# Mutations in a minibinder against a DJ-1/PfpI domain protein

The target was a DJ-1/PfpI domain-containing protein from Actinomycetes.

Target sequence: MVADASVGDYDALLLPGGTVNPDQLRVDKDAVSFVRDFVESGKPVAAICHGPWTLIEAGVAAGRTLTSFPSIRTDLRNAGADVVDQDVVVDRNLITSRSPEDLPAFSEAIVSQLAGTATEEEEKS

Starting binder: MSEEDREFLELMKRLFYRGGVLILIRIDNGRVEVEFRNVKEFEEDDELYREAVRLLKRMFSRLLQ

Co-folded model of the target and the binder:
Amino acid sequence: MVADASVGDYDALLLPGGTVNPDQLRVDKDAVSFVRDFVESGKPVAAICHGPWTLIEAGVAAGRTLTSFPSIRTDLRNAGADVVDQDVVVDRNLITSRSPEDLPAFSEAIVSQLAGTATEEEEKS
Amino acid sequence: MSEEDREFLELMKRLFYRGGVLILIRIDNGRVEVEFRNVKEFEEDDELYREAVRLLKRMFSRLLQ
């Protein structure tokens, strides 16, 4: 259950697509709080297709550059996001994609952040 | 599209039906751990969960090499 999870125990969060999935996530207060806390931790958060609806609910879409499935892009703009049409968009720790066809690029971006963030933190310390 | 990407697509399509799930990734001593967290119970979570975890761990482990 999402209520039993701690942000500190994980290195990345992935929000799956579909319409039912993000619709159910965005009305669950524990899920929304967890997503918000994960984004605010600075660790990679990846959302695809309609998954960014949950980012709207968590209040973390404003001021970010992102993409999504076309049908929710007006919602994201109204939430304050700069919405673009690309296969993958990376804005700091937020990784977004449009549809299942984009999954290879989406996955590579997640992995790149996991590898790059760990290396950069070590060297900067 | 790789065979692993195709398997990932098919897995994600199965999860769309379930709804209310997020995926958590952890790197522990160079190993990839994957967990599913949901807002409601899975009906057949053992089999779907095990397949999903195995595939994602393999895919991310390969990509992180």
């Amino acid at each position: 259950m999402v209520a039993d999870a701690s942000v500190g125990d994980y290195d990345a969060l992935l929000l799956p697509g579909g319409t039912v999935n993000p619709d159910q996530l965005r009305v669950d207060k524990d899920a929304v709080s967890f997503v918000r806390d994960f984004v605010e931790s600075g660790k990679p958060v990846a959302a695809i297709c309609h998954g960014p609806w949950t980012l709207i609910e968590a209040g973390v879409a404003a001021g970010r550059t992102l993409t999504s499935f076309p049908s929710i892009r007006t919602d994201l703009r109204n939430a304050g996001a700069d919405v673009v049409d690309q296969d993958v968009v990376v804005d700091r720790n937020l990784i977004t994609s449009r549809s299942p066809e984009d999954l290879p690029a989406f996955s590579e971006a997640i992995v790149s952040q996991l590898a790059g963030t760990a290396t950069e933190e070590e060297e900067k310390s | 599209m790789s065979e692993e990407d195709r398997e990932f697509l098919e897995l994600m399509k199965r999860l769309f039906y379930r709804g209310g799930v997020l995926i958590l990734i952890r790197i522990d001593n160079g190993r990839v751990e994957v967990e599913f967290r949901n807002v409601k119970e899975f009906e057949e979570d053992d089999e779907l969960y095990r397949e999903a975890v195995r595939l994602l761990k393999r895919m991310f482990s390969r990509l992180l090499q």

All structures and effects on binding described here were computed, not measured.

## Leucine 9 to tryptophan, arginine 37 to asparagine, valine 39 to phenylalanine

Binder Leu9 lay against target Pro100 and Leu103, Arg37 hydrogen-bonded to target Met1 and Tyr10, and Val39 touched target Asp28. Predicted binding stayed about level, and the starting design was retained. Trp9 kept both partners, Asn37 bonded to the target's Val2 backbone instead, and Phe39 only grazed target Met1.

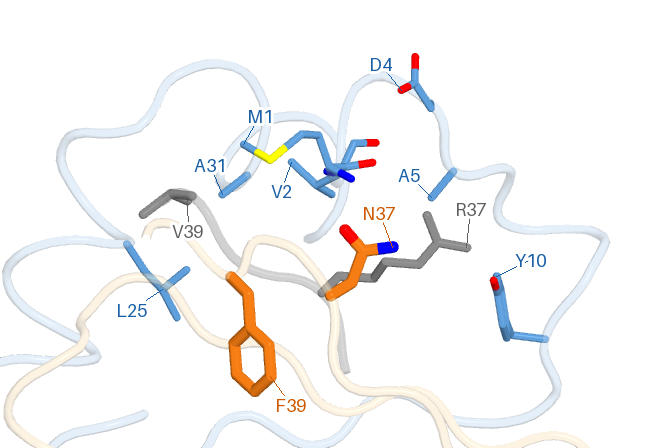
Arginine 37 to asparagine and valine 39 to phenylalanine near target Met1, Val2 and Tyr10, with old side chains gray, new ones orange and target residues blue. These views use one predicted model apiece and draw its polar contacts as dashes; a bond that most other predictions lack is treated as absent in the text.

## Phenylalanine 8 to leucine, leucine 22 to valine

Binder Phe8 touched target Leu103, and Leu22 met target Val2, Leu13 and Phe34. The predicted change in binding was negligible, and neither mutation was kept. Leu8 lost steady contact, while Val22 found alternative packing on target Leu13, Leu15 and Leu25.

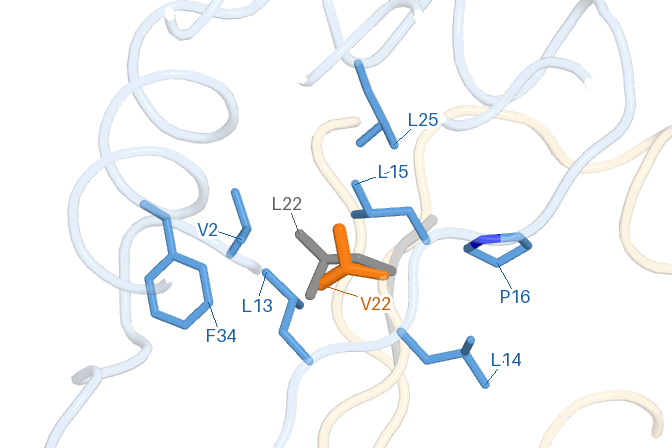
Leucine 22 to valine among target Val2, Leu13, Leu15, Leu25 and Phe34.

## Isoleucine 23 to glutamine, glutamate 35 to leucine

Binder Ile23, in the first strand, paired backbones with target Leu14 and packed against Leu14 and Pro16. Binder Glu35 hydrogen-bonded to target Tyr10. The mutations appeared to diminish predicted affinity sharply and were discarded. No reliable complex emerged. A polar amide on a hydrophobic patch, the loss of a hydrogen-bond acceptor, or both could have been responsible.

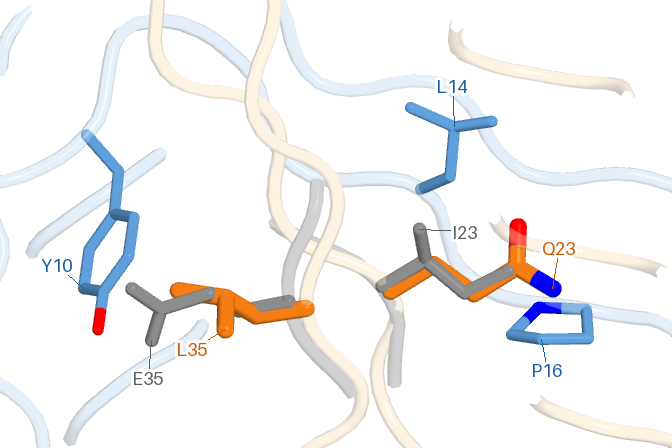
Isoleucine 23 to glutamine and glutamate 35 to leucine, with target Tyr10, Leu14 and Pro16.

## Leucine 9 to glutamate, isoleucine 25 to valine

Binder Leu9 contacted target Pro100 and Leu103, while Ile25 paired backbones with target Asp11 and Ala12 and packed against Ala12. The modelled complex formed about as readily, and the mutations were not retained. Glu9 touched only Pro100. Val25 lost its packing but preserved the backbone bonds, which may have sufficed.

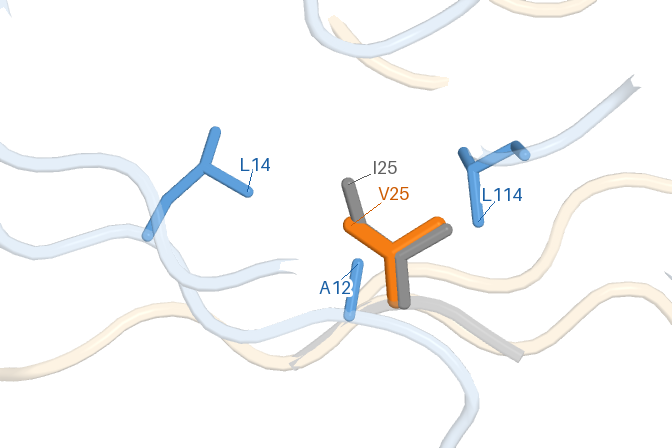
Isoleucine 25 to valine near target Ala12, Leu14 and Leu114.

## Glycine 19 to leucine, leucine 24 to tyrosine

Binder Gly19 skimmed target Val20, Asn21 and Gln24, and Leu24 nestled among target Tyr10, Leu13, Phe34 and Phe38. The mutations produced a predicted loss in binding and were dropped. Leu19 touched target Gln24, but binder Gly20 lost its bond to that residue. Tyr24 exchanged target Phe38 for Ala5, perhaps fitting the hydrophobic pocket poorly.

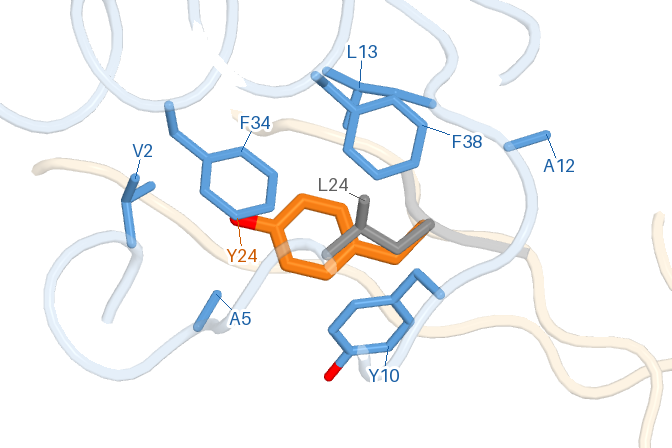
Leucine 24 to tyrosine among target Ala5, Tyr10, Leu13, Phe34 and Phe38.

## Isoleucine 27 to leucine, glutamate 41 to proline, phenylalanine 42 to glutamate

The backbone of binder Ile27 bonded to target Asp11; loop residues Glu41 and Phe42 had no steady partners. The mutations raised predicted affinity and were carried forward. Leu27 kept the bond and reached target Leu114, plausibly extending the hydrophobic contact. Pro41 and Glu42 remained off the interface, though they could have contributed by reshaping the loop.

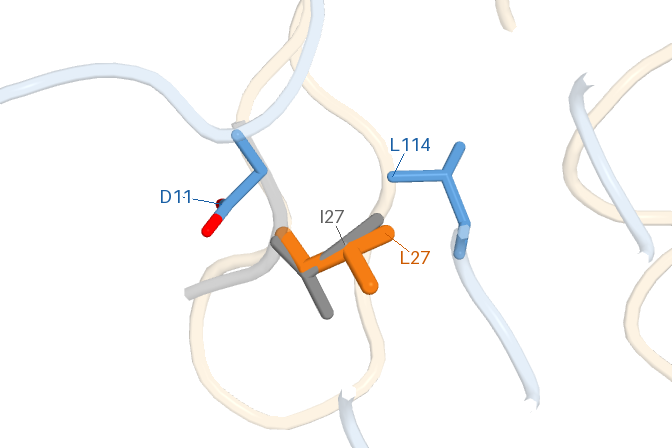
Isoleucine 27 to leucine beside target Asp11 and Leu114.

## Aspartate 5 to glutamate, asparagine 38 to alanine

Binder Asp5 now lacked a steady contact, and Asn38 hydrogen-bonded to target Val2 and Asp28. Relative to the best design so far, predicted binding was essentially unchanged, so neither mutation was adopted. Glu5 reached target Pro104, and Ala38 bonded to Val2 through its backbone, suggesting that the amide was dispensable here.

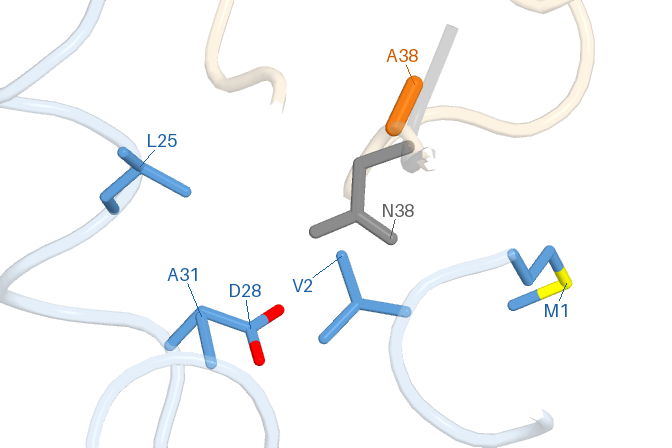
Asparagine 38 to alanine near target Val2 and Asp28.

## Valine 21 to tyrosine, leucine 22 to tryptophan, leucine 24 to tyrosine

Binder Val21 bonded through its backbone to target Asn21, Leu22 touched target Val2, Leu13 and Leu25, and Leu24 occupied its pocket. Predicted binding decreased, and the set was rejected. Tyr21 added packing on target Pro16 and Asn21, Trp22 added target Ala31, and Tyr24 kept its partners. However, binder Arg37 and Asn38 lost contacts near the target's N-terminus, possibly displaced by the bulky rings.

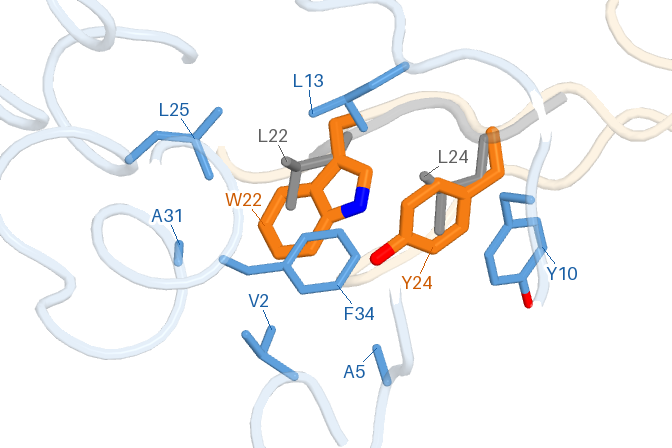
Leucine 22 to tryptophan and leucine 24 to tyrosine, with target Val2, Tyr10, Leu13, Ala31 and Phe34.

## Asparagine 38 to glutamine, leucine 63 to glutamate

Binder Asn38 bridged target Val2 and Asp28, and Leu63, in the second helix, rested on target Val111. The pair seemed to weaken predicted affinity and was set aside. Gln38 kept only a backbone bond to Val2, as the tolerated alanine had. This cast suspicion on Glu63, which put a charge against hydrophobic Val111.

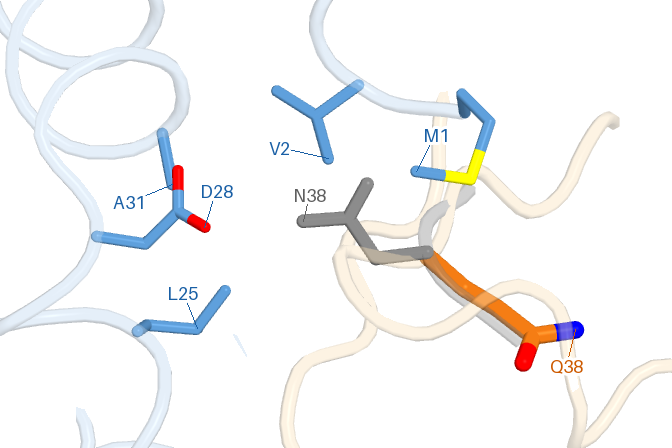
Asparagine 38 to glutamine near target Val2 and Asp28.

## Tyrosine 17 to arginine, isoleucine 25 to phenylalanine

Binder Tyr17 had no steady partner, and the Ile25 side chain touched target Ala12. The modelled complex formed more readily, and both mutations were kept. Phe25 preserved the strand pairing and also reached target Leu14, while binder Phe16 gained target Pro16 and Ile48. Fuller hydrophobic packing was a likely cause, although Arg17, still without contacts, was not tested separately.

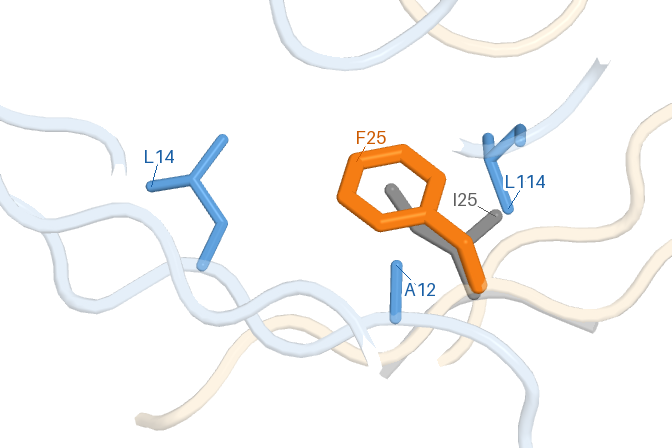
Isoleucine 25 to phenylalanine beside target Ala12 and Leu14.

## Arginine 18 to glutamine, asparagine 38 to alanine, valine 39 to threonine

Binder Arg18 brushed target Val20 and Asn21, Asn38 bonded to target Val2 and Asp28, and Val39 had no steady contact. The mutations brought a predicted loss in binding and were discarded. Gln18 remained marginal, Ala38 kept only a backbone bond to Val2, and Thr39 touched Asp28. Binder Ile or Leu packing changed elsewhere too, as Leu9 left target Pro104, but no single cause stood out.

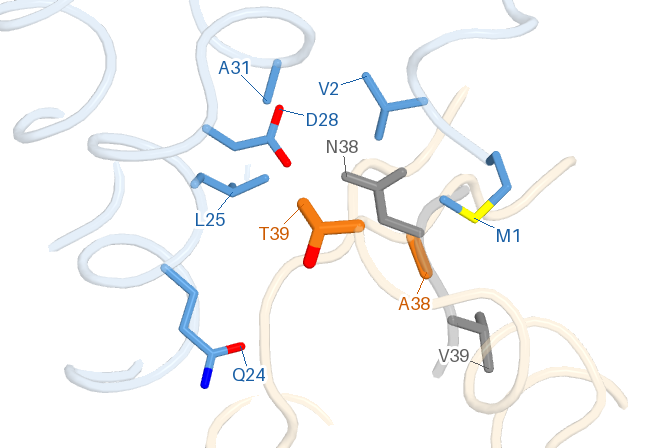
Asparagine 38 to alanine and valine 39 to threonine near target Val2 and Asp28.

## Leucine 22 to isoleucine, asparagine 38 to alanine, valine 39 to threonine

Binder Leu22 contacted target Val2, Leu13 and Leu25; Asn38 and Val39 began as in the previous trial. The set lowered predicted affinity and was dropped. Ile22 added target Leu15 and Phe34, but Ala38 and Thr39 behaved as before, making these shared mutations the likelier cause.

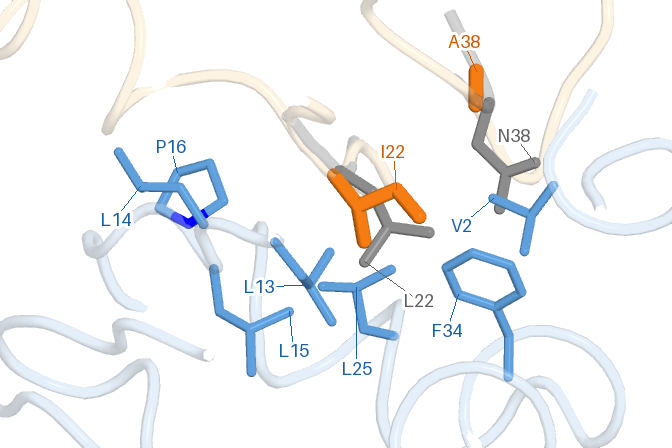
Leucine 22 to isoleucine and asparagine 38 to alanine, with target Val2, Leu13, Leu15 and Phe34.

## Glutamate 3 to arginine, valine 39 to threonine

Neither binder residue touched the target steadily. Predicted binding deteriorated, and neither mutation was kept. Arg3 made no steady contact, while Thr39 met target Asp28 and binder Asn38 lost its packing on target Val2. Threonine 39 had now accompanied a decline in every set containing it, although the contacts did not clearly explain why.

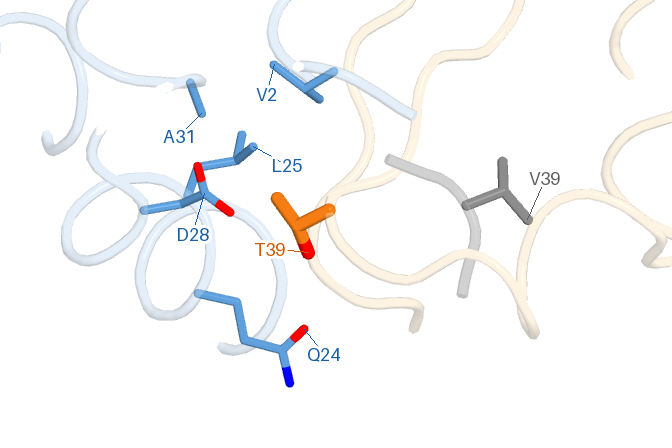
Valine 39 to threonine near target Val2 and Asp28, with the old binder laid onto the new pose.

## Methionine 12 to phenylalanine, valine 21 to threonine, asparagine 38 to aspartate

Binder Met12 touched target Leu103, the Val21 backbone bonded to target Asn21, and Asn38 bonded to target Val2 and Asp28. Predicted binding fell steeply, and the set was rejected. Thr21 kept its bond. Phe12 added target Leu14 but may have crowded binder Leu9, which lost target Leu103 and Pro104. Asp38 no longer bonded to Asp28, which could have repelled it.

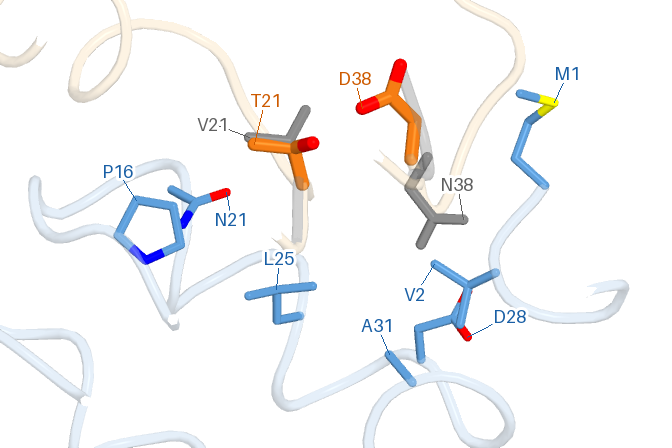
Asparagine 38 to aspartate and valine 21 to threonine, with target Val2, Asn21 and Asp28.

## Phenylalanine 8 to tyrosine, leucine 9 to isoleucine

In the binder's first helix, Phe8 touched target Leu103, and Leu9 met target Pro100, Leu103 and Pro104. The pair appeared to enhance predicted affinity and was carried forward. Ile9 kept the same partners. Tyr8 retained Leu103 and added a hydrogen bond to target Ser107, making its hydroxyl the likelier contributor.

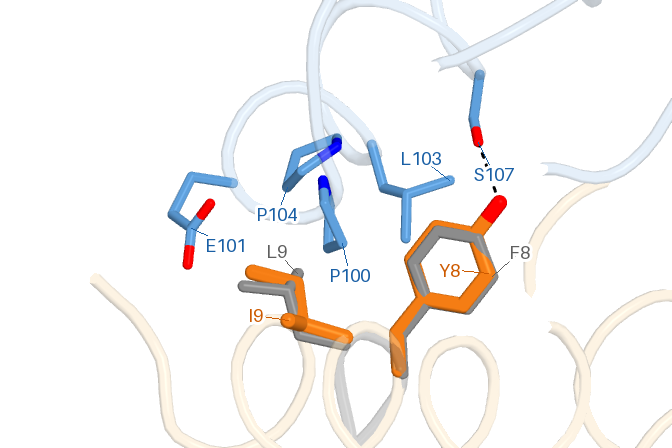
Leucine 9 to isoleucine and phenylalanine 8 to tyrosine, with target Pro100, Leu103, Pro104 and Ser107.

## Arginine 18 to lysine, leucine 24 to alanine, leucine 63 to glutamate

Binder Arg18 grazed target Val20 and Asn21, Leu24 filled its pocket, and Leu63 lay against target Ser107, Glu108 and Val111. The modelled complex formed less readily, and the mutations were discarded. Lys18 remained peripheral, Ala24 touched only target Tyr10, and Glu63 sat near the like charge of Glu108. Both the emptied pocket and repulsion probably contributed.

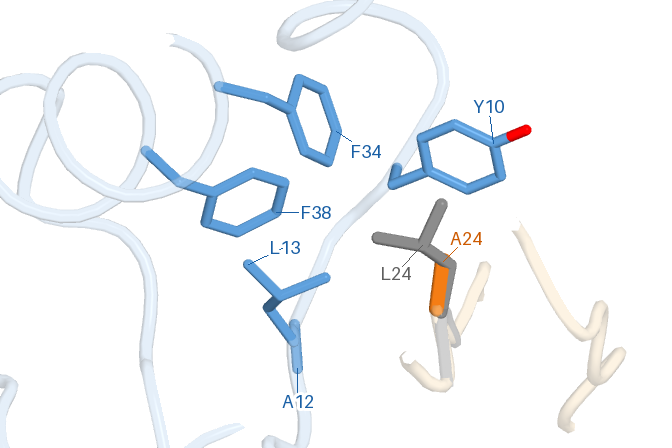
Leucine 24 to alanine among target Tyr10, Leu13, Phe34 and Phe38.

## Final design and the target's preferences

The best design carried Tyr8, Ile9, Arg17, Phe25, Leu27, Pro41 and Glu42. Its predicted binding far exceeded that of the start, and its interface was modelled with confidence.

Final binder: MSEEDREYIELMKRLFRRGGVLILFRLDNGRVEVEFRNVKPEEEDDELYREAVRLLKRMFSRLLQ

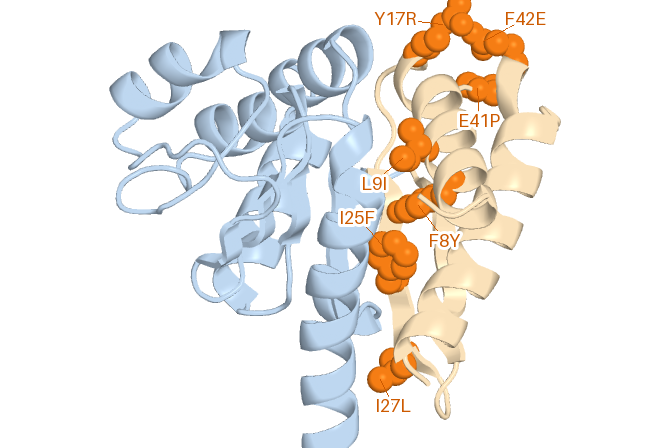
The final complex, with the target pale blue, the binder pale orange and side chains differing from the start as orange spheres.

The predictions favored a binder strand paired with target Asp11, Ala12 and Leu14 and lined with hydrophobic side chains: a modest aliphatic residue at 22, isoleucine at 23, leucine at 24, phenylalanine at 25 and leucine at 27. On the binder's helices, they favored tyrosine at 8 for target Ser107, isoleucine at 9 for target Pro100, Leu103 and Pro104, and nonpolar residues at 60, 63 and 64 over target Val111. Binder Glu35, Arg37 and Asn38 supplied hydrogen bonds around the target's N-terminal segment, though 37 and 38 tolerated some replacements.

The predictions argued against tyrosine or alanine at binder position 24, threonine at 39 and glutamate at 63. The largest predicted losses came from glutamine 23 with leucine 35, and from phenylalanine 12 with threonine 21 and aspartate 38. Because mutations were always combined, these individual preferences remain inferences.